Target, ribonuclease VapC from Thermococci: MGAVLDTNVIIEVARGNETVLRDVLSIDSTFYITSVTKFEILIGIPRKKELLWFNILEELPFEGRAAEIAAYLHKKLKEMGNMLSLRDLFIAAICLVNDIPLVTLDEDFKILRDFGLEVHIIRRQ

Starting design, an 84-residue minibinder: HTMSEVIAAAKELQKDIEKKESKEAQDLMAQFVDAQEDVKATEGTDASLMRLQSVLLALFPAIKNKNLKARALSIFFRFLRALQ

Predicted complex (target, then binder):
């Protein structure tokens, strides 16, 4: 079906990290970007090669259903003492709404496997 | 890896696409190789990068074989790295 690439994965591939690229390609051959990741890249100082990414990755928007899921996750994780940042919650909620796995370098997403998120955590090295 | 080495890998992929994929994918793959040559020759002008981007947008859905599509993505990312 495909996989959502977190911001840190996109940045590492754009920097030429062959280990990350190989691991990404081993997971799937169709990739998505969230509107949250798009926002994060655009508020930085994107290089031309980062902008080329936007046109070959299908964008998944942050919509009301994702907001409901993010609020639910925030509440549950707070009860468990395992708070995530709002950006992590928004990205995870978009993946859950669309039933699409997440590819990330950030181990903080592991807890979301308990909520049905398929998470592929890859290493920078 | 230099742009020349990446373009050579793209030409090897082109051979496999010619054997396994539709005429549409074959034509787009040839355009992908040409667009890479244009980026190399112009040293990455905005126009050459926009052309490369447009060809990629058409090429990826045209390739049906998962392994060939993954190779095309790998070549694209290696080419972006070589632009540095």
């Amino acid at each position: 079906m495909g996989a959502v690439l977190d911001t840190n994965v996109i940045i590492e591939v754009a920097r030429g990290n062959e280990t990350v690229l190989r691991d990404v390609l081993s997971i799937d051959s169709t990739f998505y970007i969230t509107s949250v990741t798009k926002f994060e890249i655009l508020i930085g100082i994107p290089r031309k090669k980062e902008l080329l990414w936007f046109n070959i990755l299908e964008e998944l928007p942050f919509e009301g259903r994702a907001a409901e899921i993010a609020a639910y996750l925030h509440k549950k994780l707070k009860e468990m003492g395992n708070m995530l940042s709002l950006r992590d919650l928004f990205i995870a909620a978009i993946c859950l709404v669309n039933d699409i796995p997440l590819v990330t370098l950030d181990e903080d997403f592991k807890i979301l496997r308990d909520f049905g998120l398929e998470v592929h955590i890859i290493r920078r090295q | 890896h230099t742009m020349s080495e990446v373009i050579a890998a793209a030409k090897e992929l082109q051979k496999d696409i010619e054997k396994k994929e539709s005429k549409e994918a074959q034509d787009l793959m040839a355009q992908f190789v040409d667009a890479q040559e244009d980026v190399k020759a112009t040293e990455g002008t905005d126009a050459s990068l926009m052309r490369l981007q447009s060809v990629l947008l058409a090429l990826f859905p045209a390739i049906k074989n998962k392994n060939l599509k993954a190779r095309a993505l790998s070549i694209f990312f290696r080419f972006l790295r070589a632009l540095q």

The site on VapC is largely helical. It offers the hydrophobic side chains of V13, L21, L25, L52, W53 and I56, together with F31 from a strand, and polar or charged residues including E18, D28, S29, T30, K48, K49 and N55. Every structure and outcome described here comes from computational prediction, not from measurement.

## Design 1: Q53N

The starting design is the first reference, and its placement on the target is too uncertain to assign contacts. Q53N shortens an amide side chain in binder helix 3. The design ranks worse. It also lacks a reliable pose, so contacts cannot explain the decline.

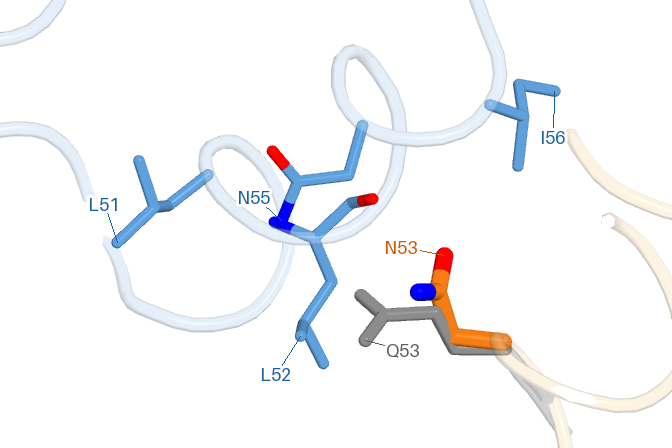
Q53N near target L51, L52, N55 and I56, with the old side chain in gray, the new one in orange and target residues in blue. The close-ups each come from a single predicted structure, whose polar contacts are dashed; the text goes by what most predictions agree on, which may be fewer bonds.

## Design 2: Q53V and K66T

Q53V in helix 3 and K66T in helix 4 replace long polar side chains, whose contacts are unknown, with short β-branched ones. Predicted affinity falls. The pose remains unresolved, although the low helix propensity of both new residues may contribute.

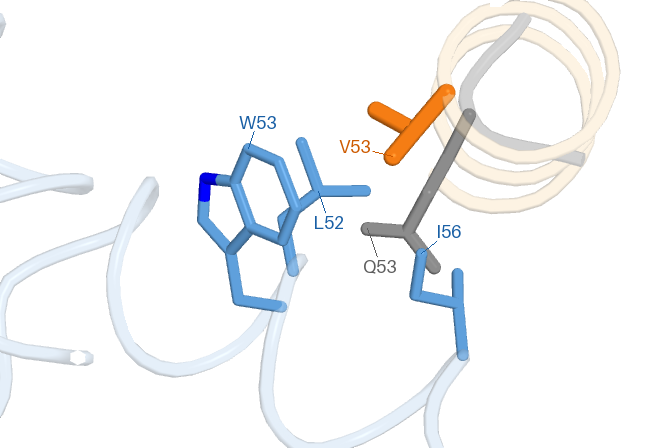
Q53V near target L52, W53 and I56, with the old binder superimposed on the new pose.

## Design 3: F60Y

F60Y adds a hydroxyl to a helix 3 ring with no assignable partner. The variant is predicted to bind worse, and no dependable model is available to show why.

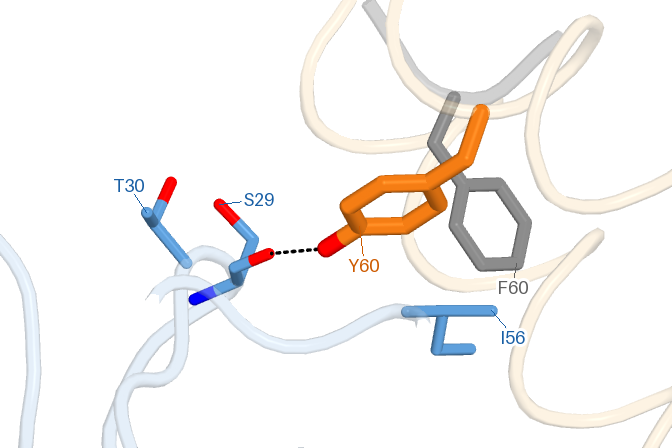
F60Y beside target S29, T30 and I56.

## Design 4: A70N and R78F

In helix 4 of the still unplaced starting design, A70N adds an amide and R78F exchanges a positive charge for an aromatic ring. The pair is predicted to be helpful and becomes the reference. A defined pose emerges: binder N70 hydrogen-bonds to the backbone of target L25 and rests against L25 and S29, while binder F78 lies against target E18. Either contact could help seat the helix; their effects are not separated.

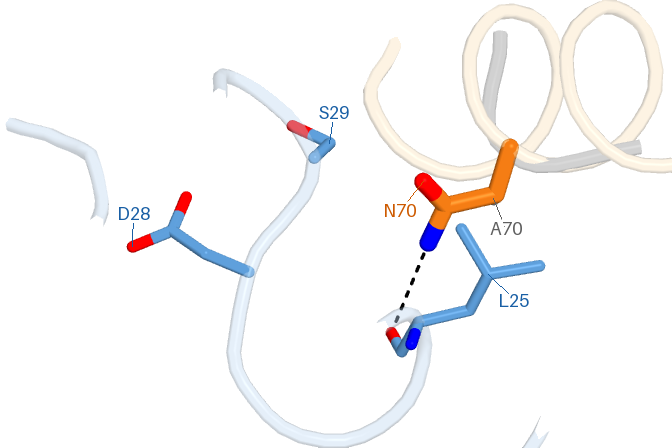
A70N with target L25, D28 and S29.

## Design 5: K66R

Binder K66 rests against target S29, and K66R keeps its charge in a broader group. The result is expected to be a weaker binder. Its pose is uncertain, suggesting that positive charge alone is not enough beside this target loop.

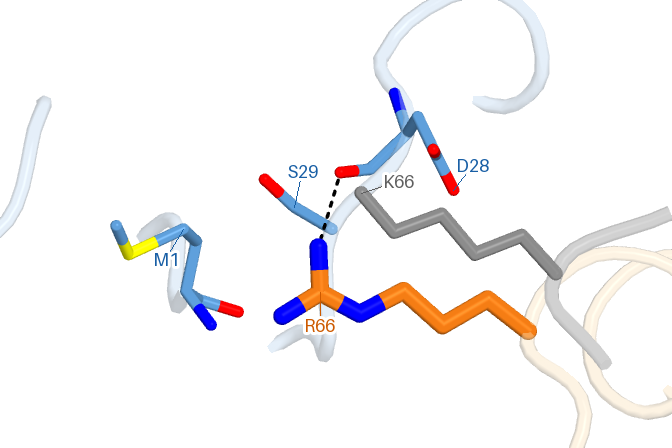
K66R near target M1, D28 and S29.

## Design 6: F60Y

F60Y is now made in design 4, where binder F60 contacts target I56. Predicted affinity falls, and the binder can no longer be placed reliably. A hydroxyl may be costly to bury beside this nonpolar side chain.

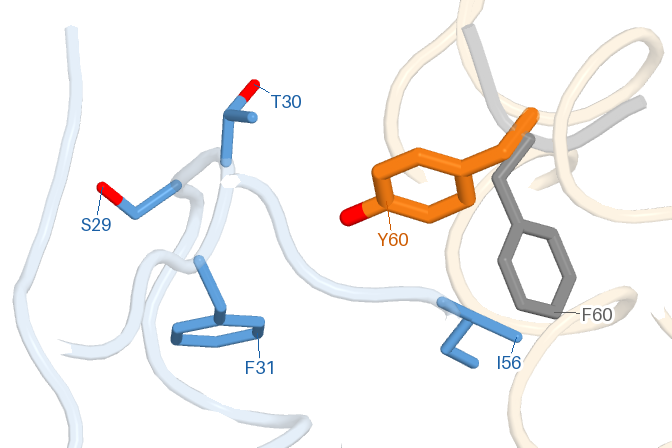
F60Y among target S29, T30, F31 and I56.

## Design 7: L49K and K69V

L49K puts a charge where the binder's leucine touches target K48 and L52. K69V replaces a lysine that meets target S29 and hydrogen-bonds to T30. The design ranks worse and has no trustworthy pose. Repulsion from target K48 and loss of the hydrogen bond are both plausible causes.

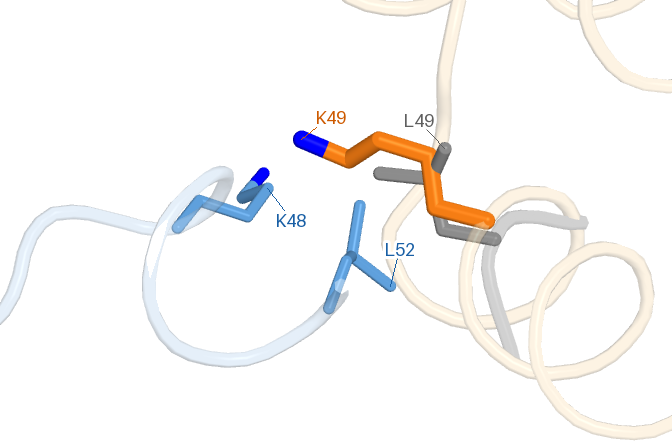
L49K near target K48 and L52, with the variant superimposed on the earlier design's pose.

## Design 8: F76A and L80P

F76A removes a ring that lies against target L52, W53 and I56. L80P replaces a leucine that also touches target L52 and W53 and makes a backbone hydrogen bond with K49. The combination is predicted to be harmful, and the pose becomes uncertain. Alanine probably leaves hydrophobic surface uncovered, while proline may distort helix 4.

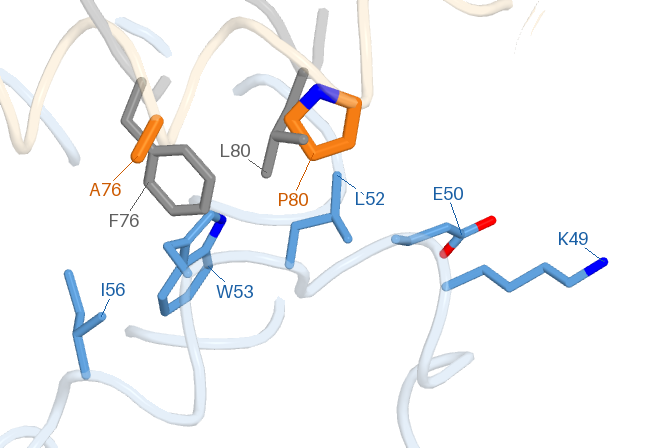
L80P and F76A with target K49, E50, L52, W53 and I56.

## Design 9: L57I

Binder L57 contacts target I56, and L57I moves its branch point closer to the backbone. The variant is predicted to bind worse, leaving design 4 as the reference. No reliable contacts can be read, but β-branching may suit this part of helix 3 poorly.

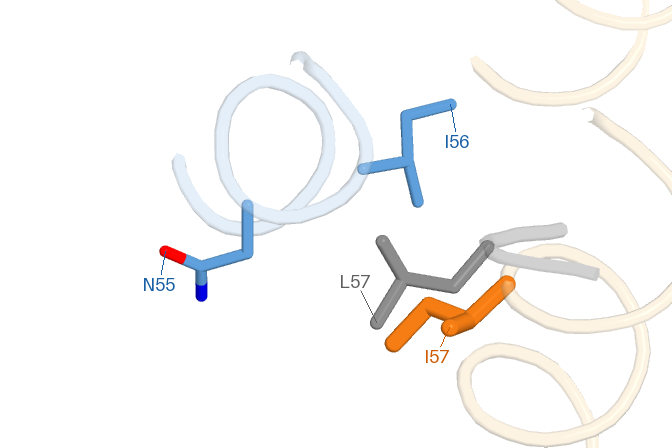
L57I beside target N55 and I56.

## Design 10: L57K and R81N

L57K introduces a flexible, charged side chain where leucine meets target I56. R81N shortens a residue that touches target G16 and forms a salt bridge with E18. Predicted affinity rises, and both edits are carried forward.

Binder K57 still contacts target I56, presumably through its methylene groups, whereas N81 only grazes target G16 and K49. The salt bridge is gone, as is a hydrogen bond from binder Q53 to target N55, so the contacts do not account for the gain.

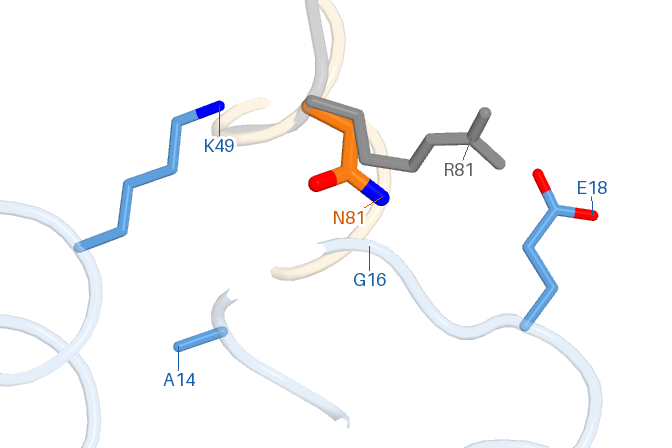
R81N with target A14, G16, E18 and K49.

## Design 11: F76Y

F76Y adds a hydroxyl to the ring seated on target L52, W53 and I56. This design is expected to be a stronger binder and becomes the reference. Y76 keeps those contacts and hydrogen-bonds to the backbone of target L52, while binder L56 now reaches target I56. A better fit over this patch, perhaps aided by the hydrogen bond, is the likely reason.

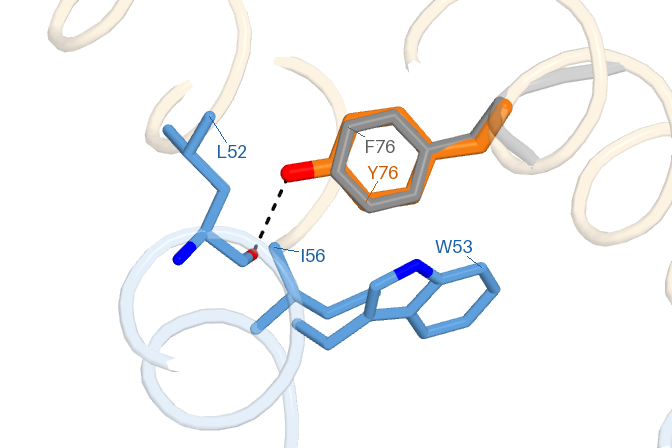
F76Y against target L52, W53 and I56.

## Design 12: L73V

L73V shrinks a helix 4 residue that contacts target L25 and F31. Predicted affinity is essentially unchanged, and the reference keeps leucine. V73 retains target L25 and trades F31 for W53, so one hydrophobic contact appears to compensate for another.

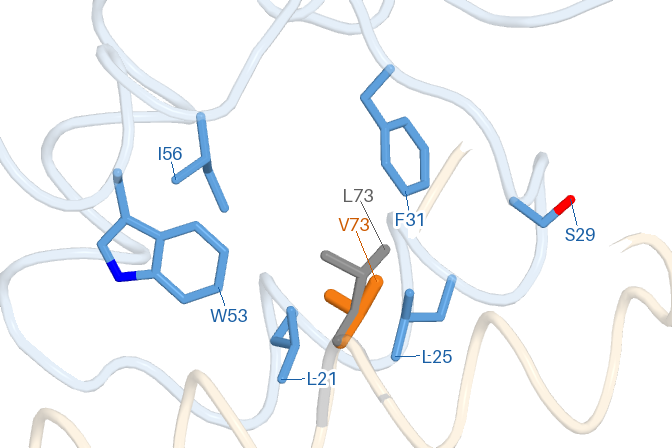
L73V among target L21, L25, S29, F31, W53 and I56.

## Design 13: L73K and S74V

L73K places a charge at the position touching target L25 and F31, and S74V replaces a serine that only brushes target L21 and L25. The design ranks far worse, with no dependable pose. Burying lysine among nonpolar residues is a likely cause, though V74 may share responsibility.

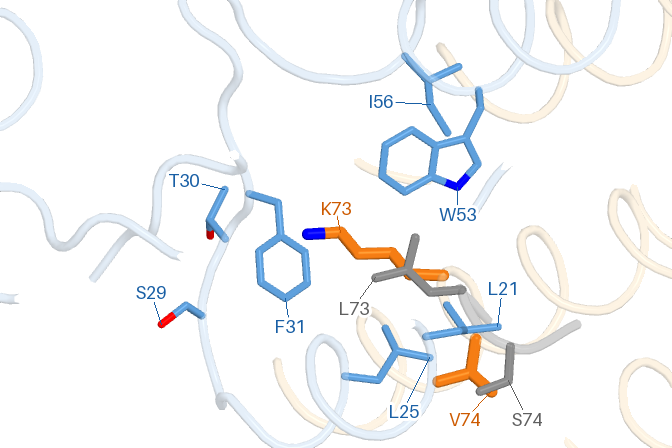
L73K and S74V with target L21, L25, S29, T30, F31, W53 and I56.

## Design 14: N70K

Binder N70 hydrogen-bonds to the backbones of target L25 and D28 and lies against L25 and S29. N70K is predicted to be helpful and is retained. Lysine preserves all of these interactions except the bond to D28, so direct contacts do not explain the improvement. Higher helix propensity, or longer-range attraction to target D28, may contribute.

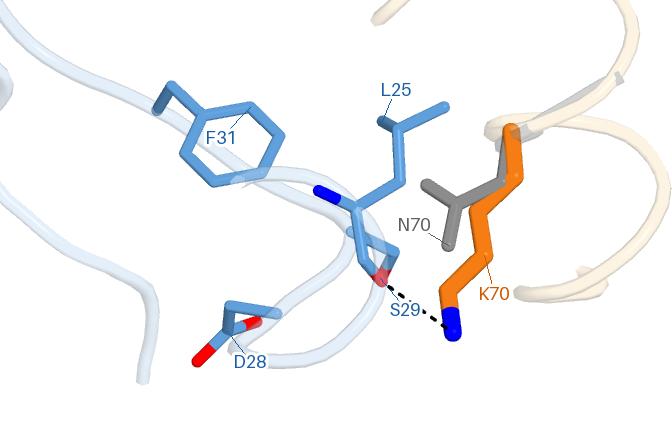
N70K near target L25, D28, S29 and F31.

## Design 15: Y76M and L83V

Y76M replaces the ring that touches target L52, W53 and I56 and bonds to the L52 backbone. L83V shortens a loop residue in glancing contact with target K49. The design ranks about level with the reference and is not adopted.

M76 contacts target W53 and I56, V83 has no persistent partner, and binder F60 shifts from target T30 to I56. The tyrosine hydrogen bond therefore seems dispensable here, provided a sizeable nonpolar side chain remains.

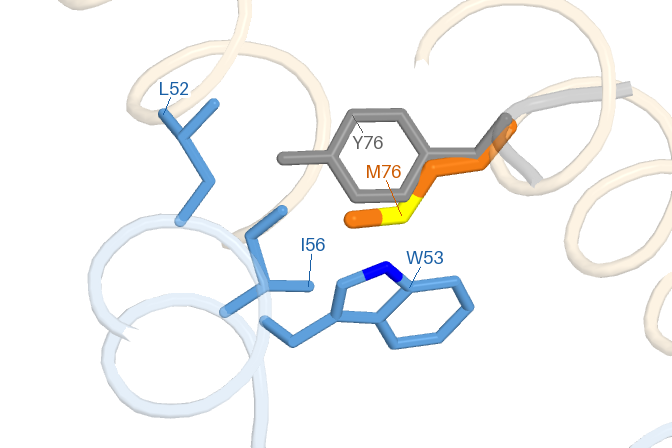
Y76M against target L52, W53 and I56.

## Design 16: Q53H and L73F

Q53H alters a glutamine that, in the current reference, touches target L52 and hydrogen-bonds to N55. L73F enlarges the residue facing target L25 and F31. The pair is predicted to bind worse.

H53 bonds to the target N55 backbone and touches N55 and I56, while F73 adds target L21 and W53 to its neighbours. However, binder Y76 no longer rests on target L52, and binder F60 moves from target T30 to I56. The new rings may displace nearby side chains despite making contacts of their own.

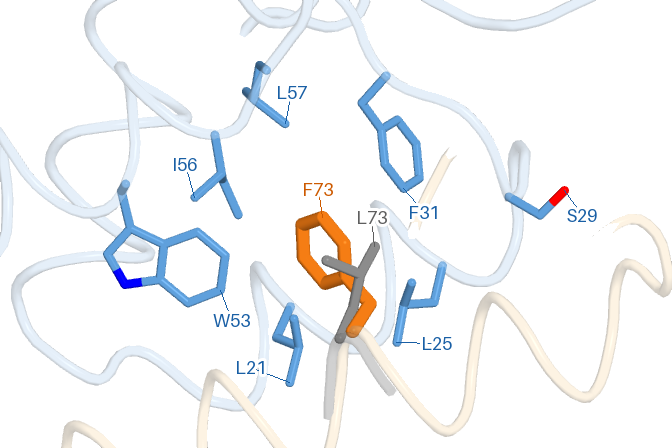
L73F among target L21, L25, S29, F31, W53, I56 and L57.

## Design 17: L56M and F77V

L56M changes a binder residue touching target I56. F77V removes a ring spanning target V13, G16, N17, E18, L21 and W53. Predicted affinity rises, and both edits are kept.

M56 stays on target I56, and V77 retains only the hydrophobic partners V13, L21 and W53. Binder K57 gains a hydrogen bond to the target N55 backbone, and F78 reaches target L21. Binder K69 now touches target T30 without hydrogen-bonding, while binder F60 and L73 lose target T30 and L25, respectively. The smaller valine may let the helices settle more favorably, although its effect is not isolated from that of methionine.

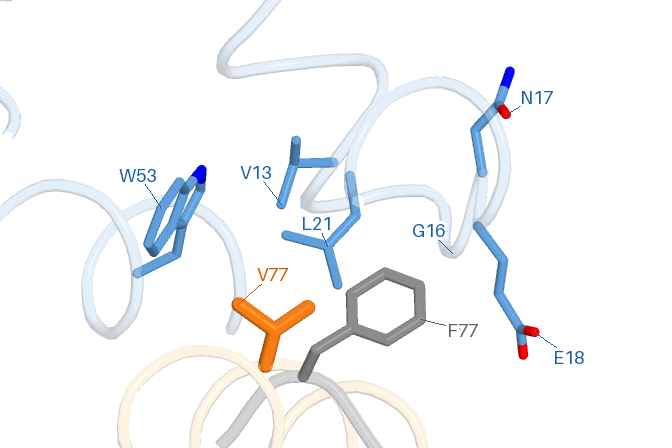
F77V with target V13, G16, N17, E18, L21 and W53.

## Final design and interface preferences

Design 17 is the best overall. It has a confidently modelled interface and is predicted to bind far better than the start, from which it differs by L56M, L57K, A70K, F76Y, F77V, R78F and R81N.

Final sequence: HTMSEVIAAAKELQKDIEKKESKEAQDLMAQFVDAQEDVKATEGTDASLMRLQSVMKALFPAIKNKNLKKRALSIYVFFLNALQ

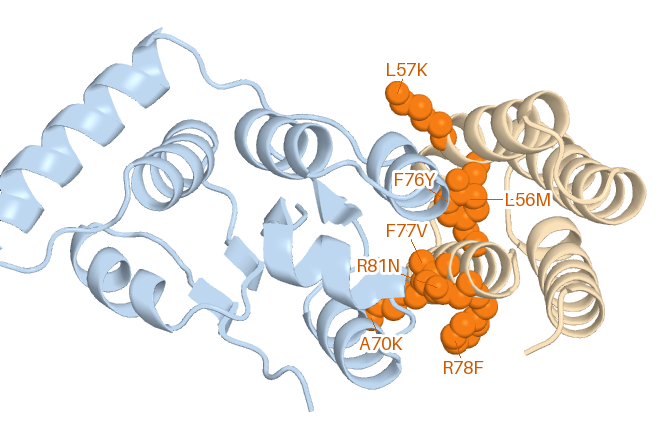
The whole final complex, with the target in pale blue, the binder in pale orange and side chains that differ from the start as orange spheres.

The predictions favor a hydrophobic face on binder helix 4, with L73, Y76, V77, F78 and L80 covering target V13, L21, F31, L52, W53 and I56. Position 73 suits leucine or valine, and position 76 suits tyrosine, with methionine apparently tolerated. The support for V77 and F78 comes only from paired edits. From helix 3, L49, M56 and K57 extend the coverage of target L52 and I56.

Around this core, the models favor polar side chains that reach the target backbone: binder K70 to L25, K57 to N55, and N81 to V13. Binder N81 also hydrogen-bonds to target K49 and Q53 to target N55, while D46 forms a salt bridge with target K48, and K66 and K69 lie along target S29.

The predictions disfavor Q53N, L57I, F60Y and K66R individually, conservative though they look. Paired edits also argue, less directly, against lysine at binder positions 49 or 73, a bulky ring at 73, valine at 69, alanine at 76 and proline at 80.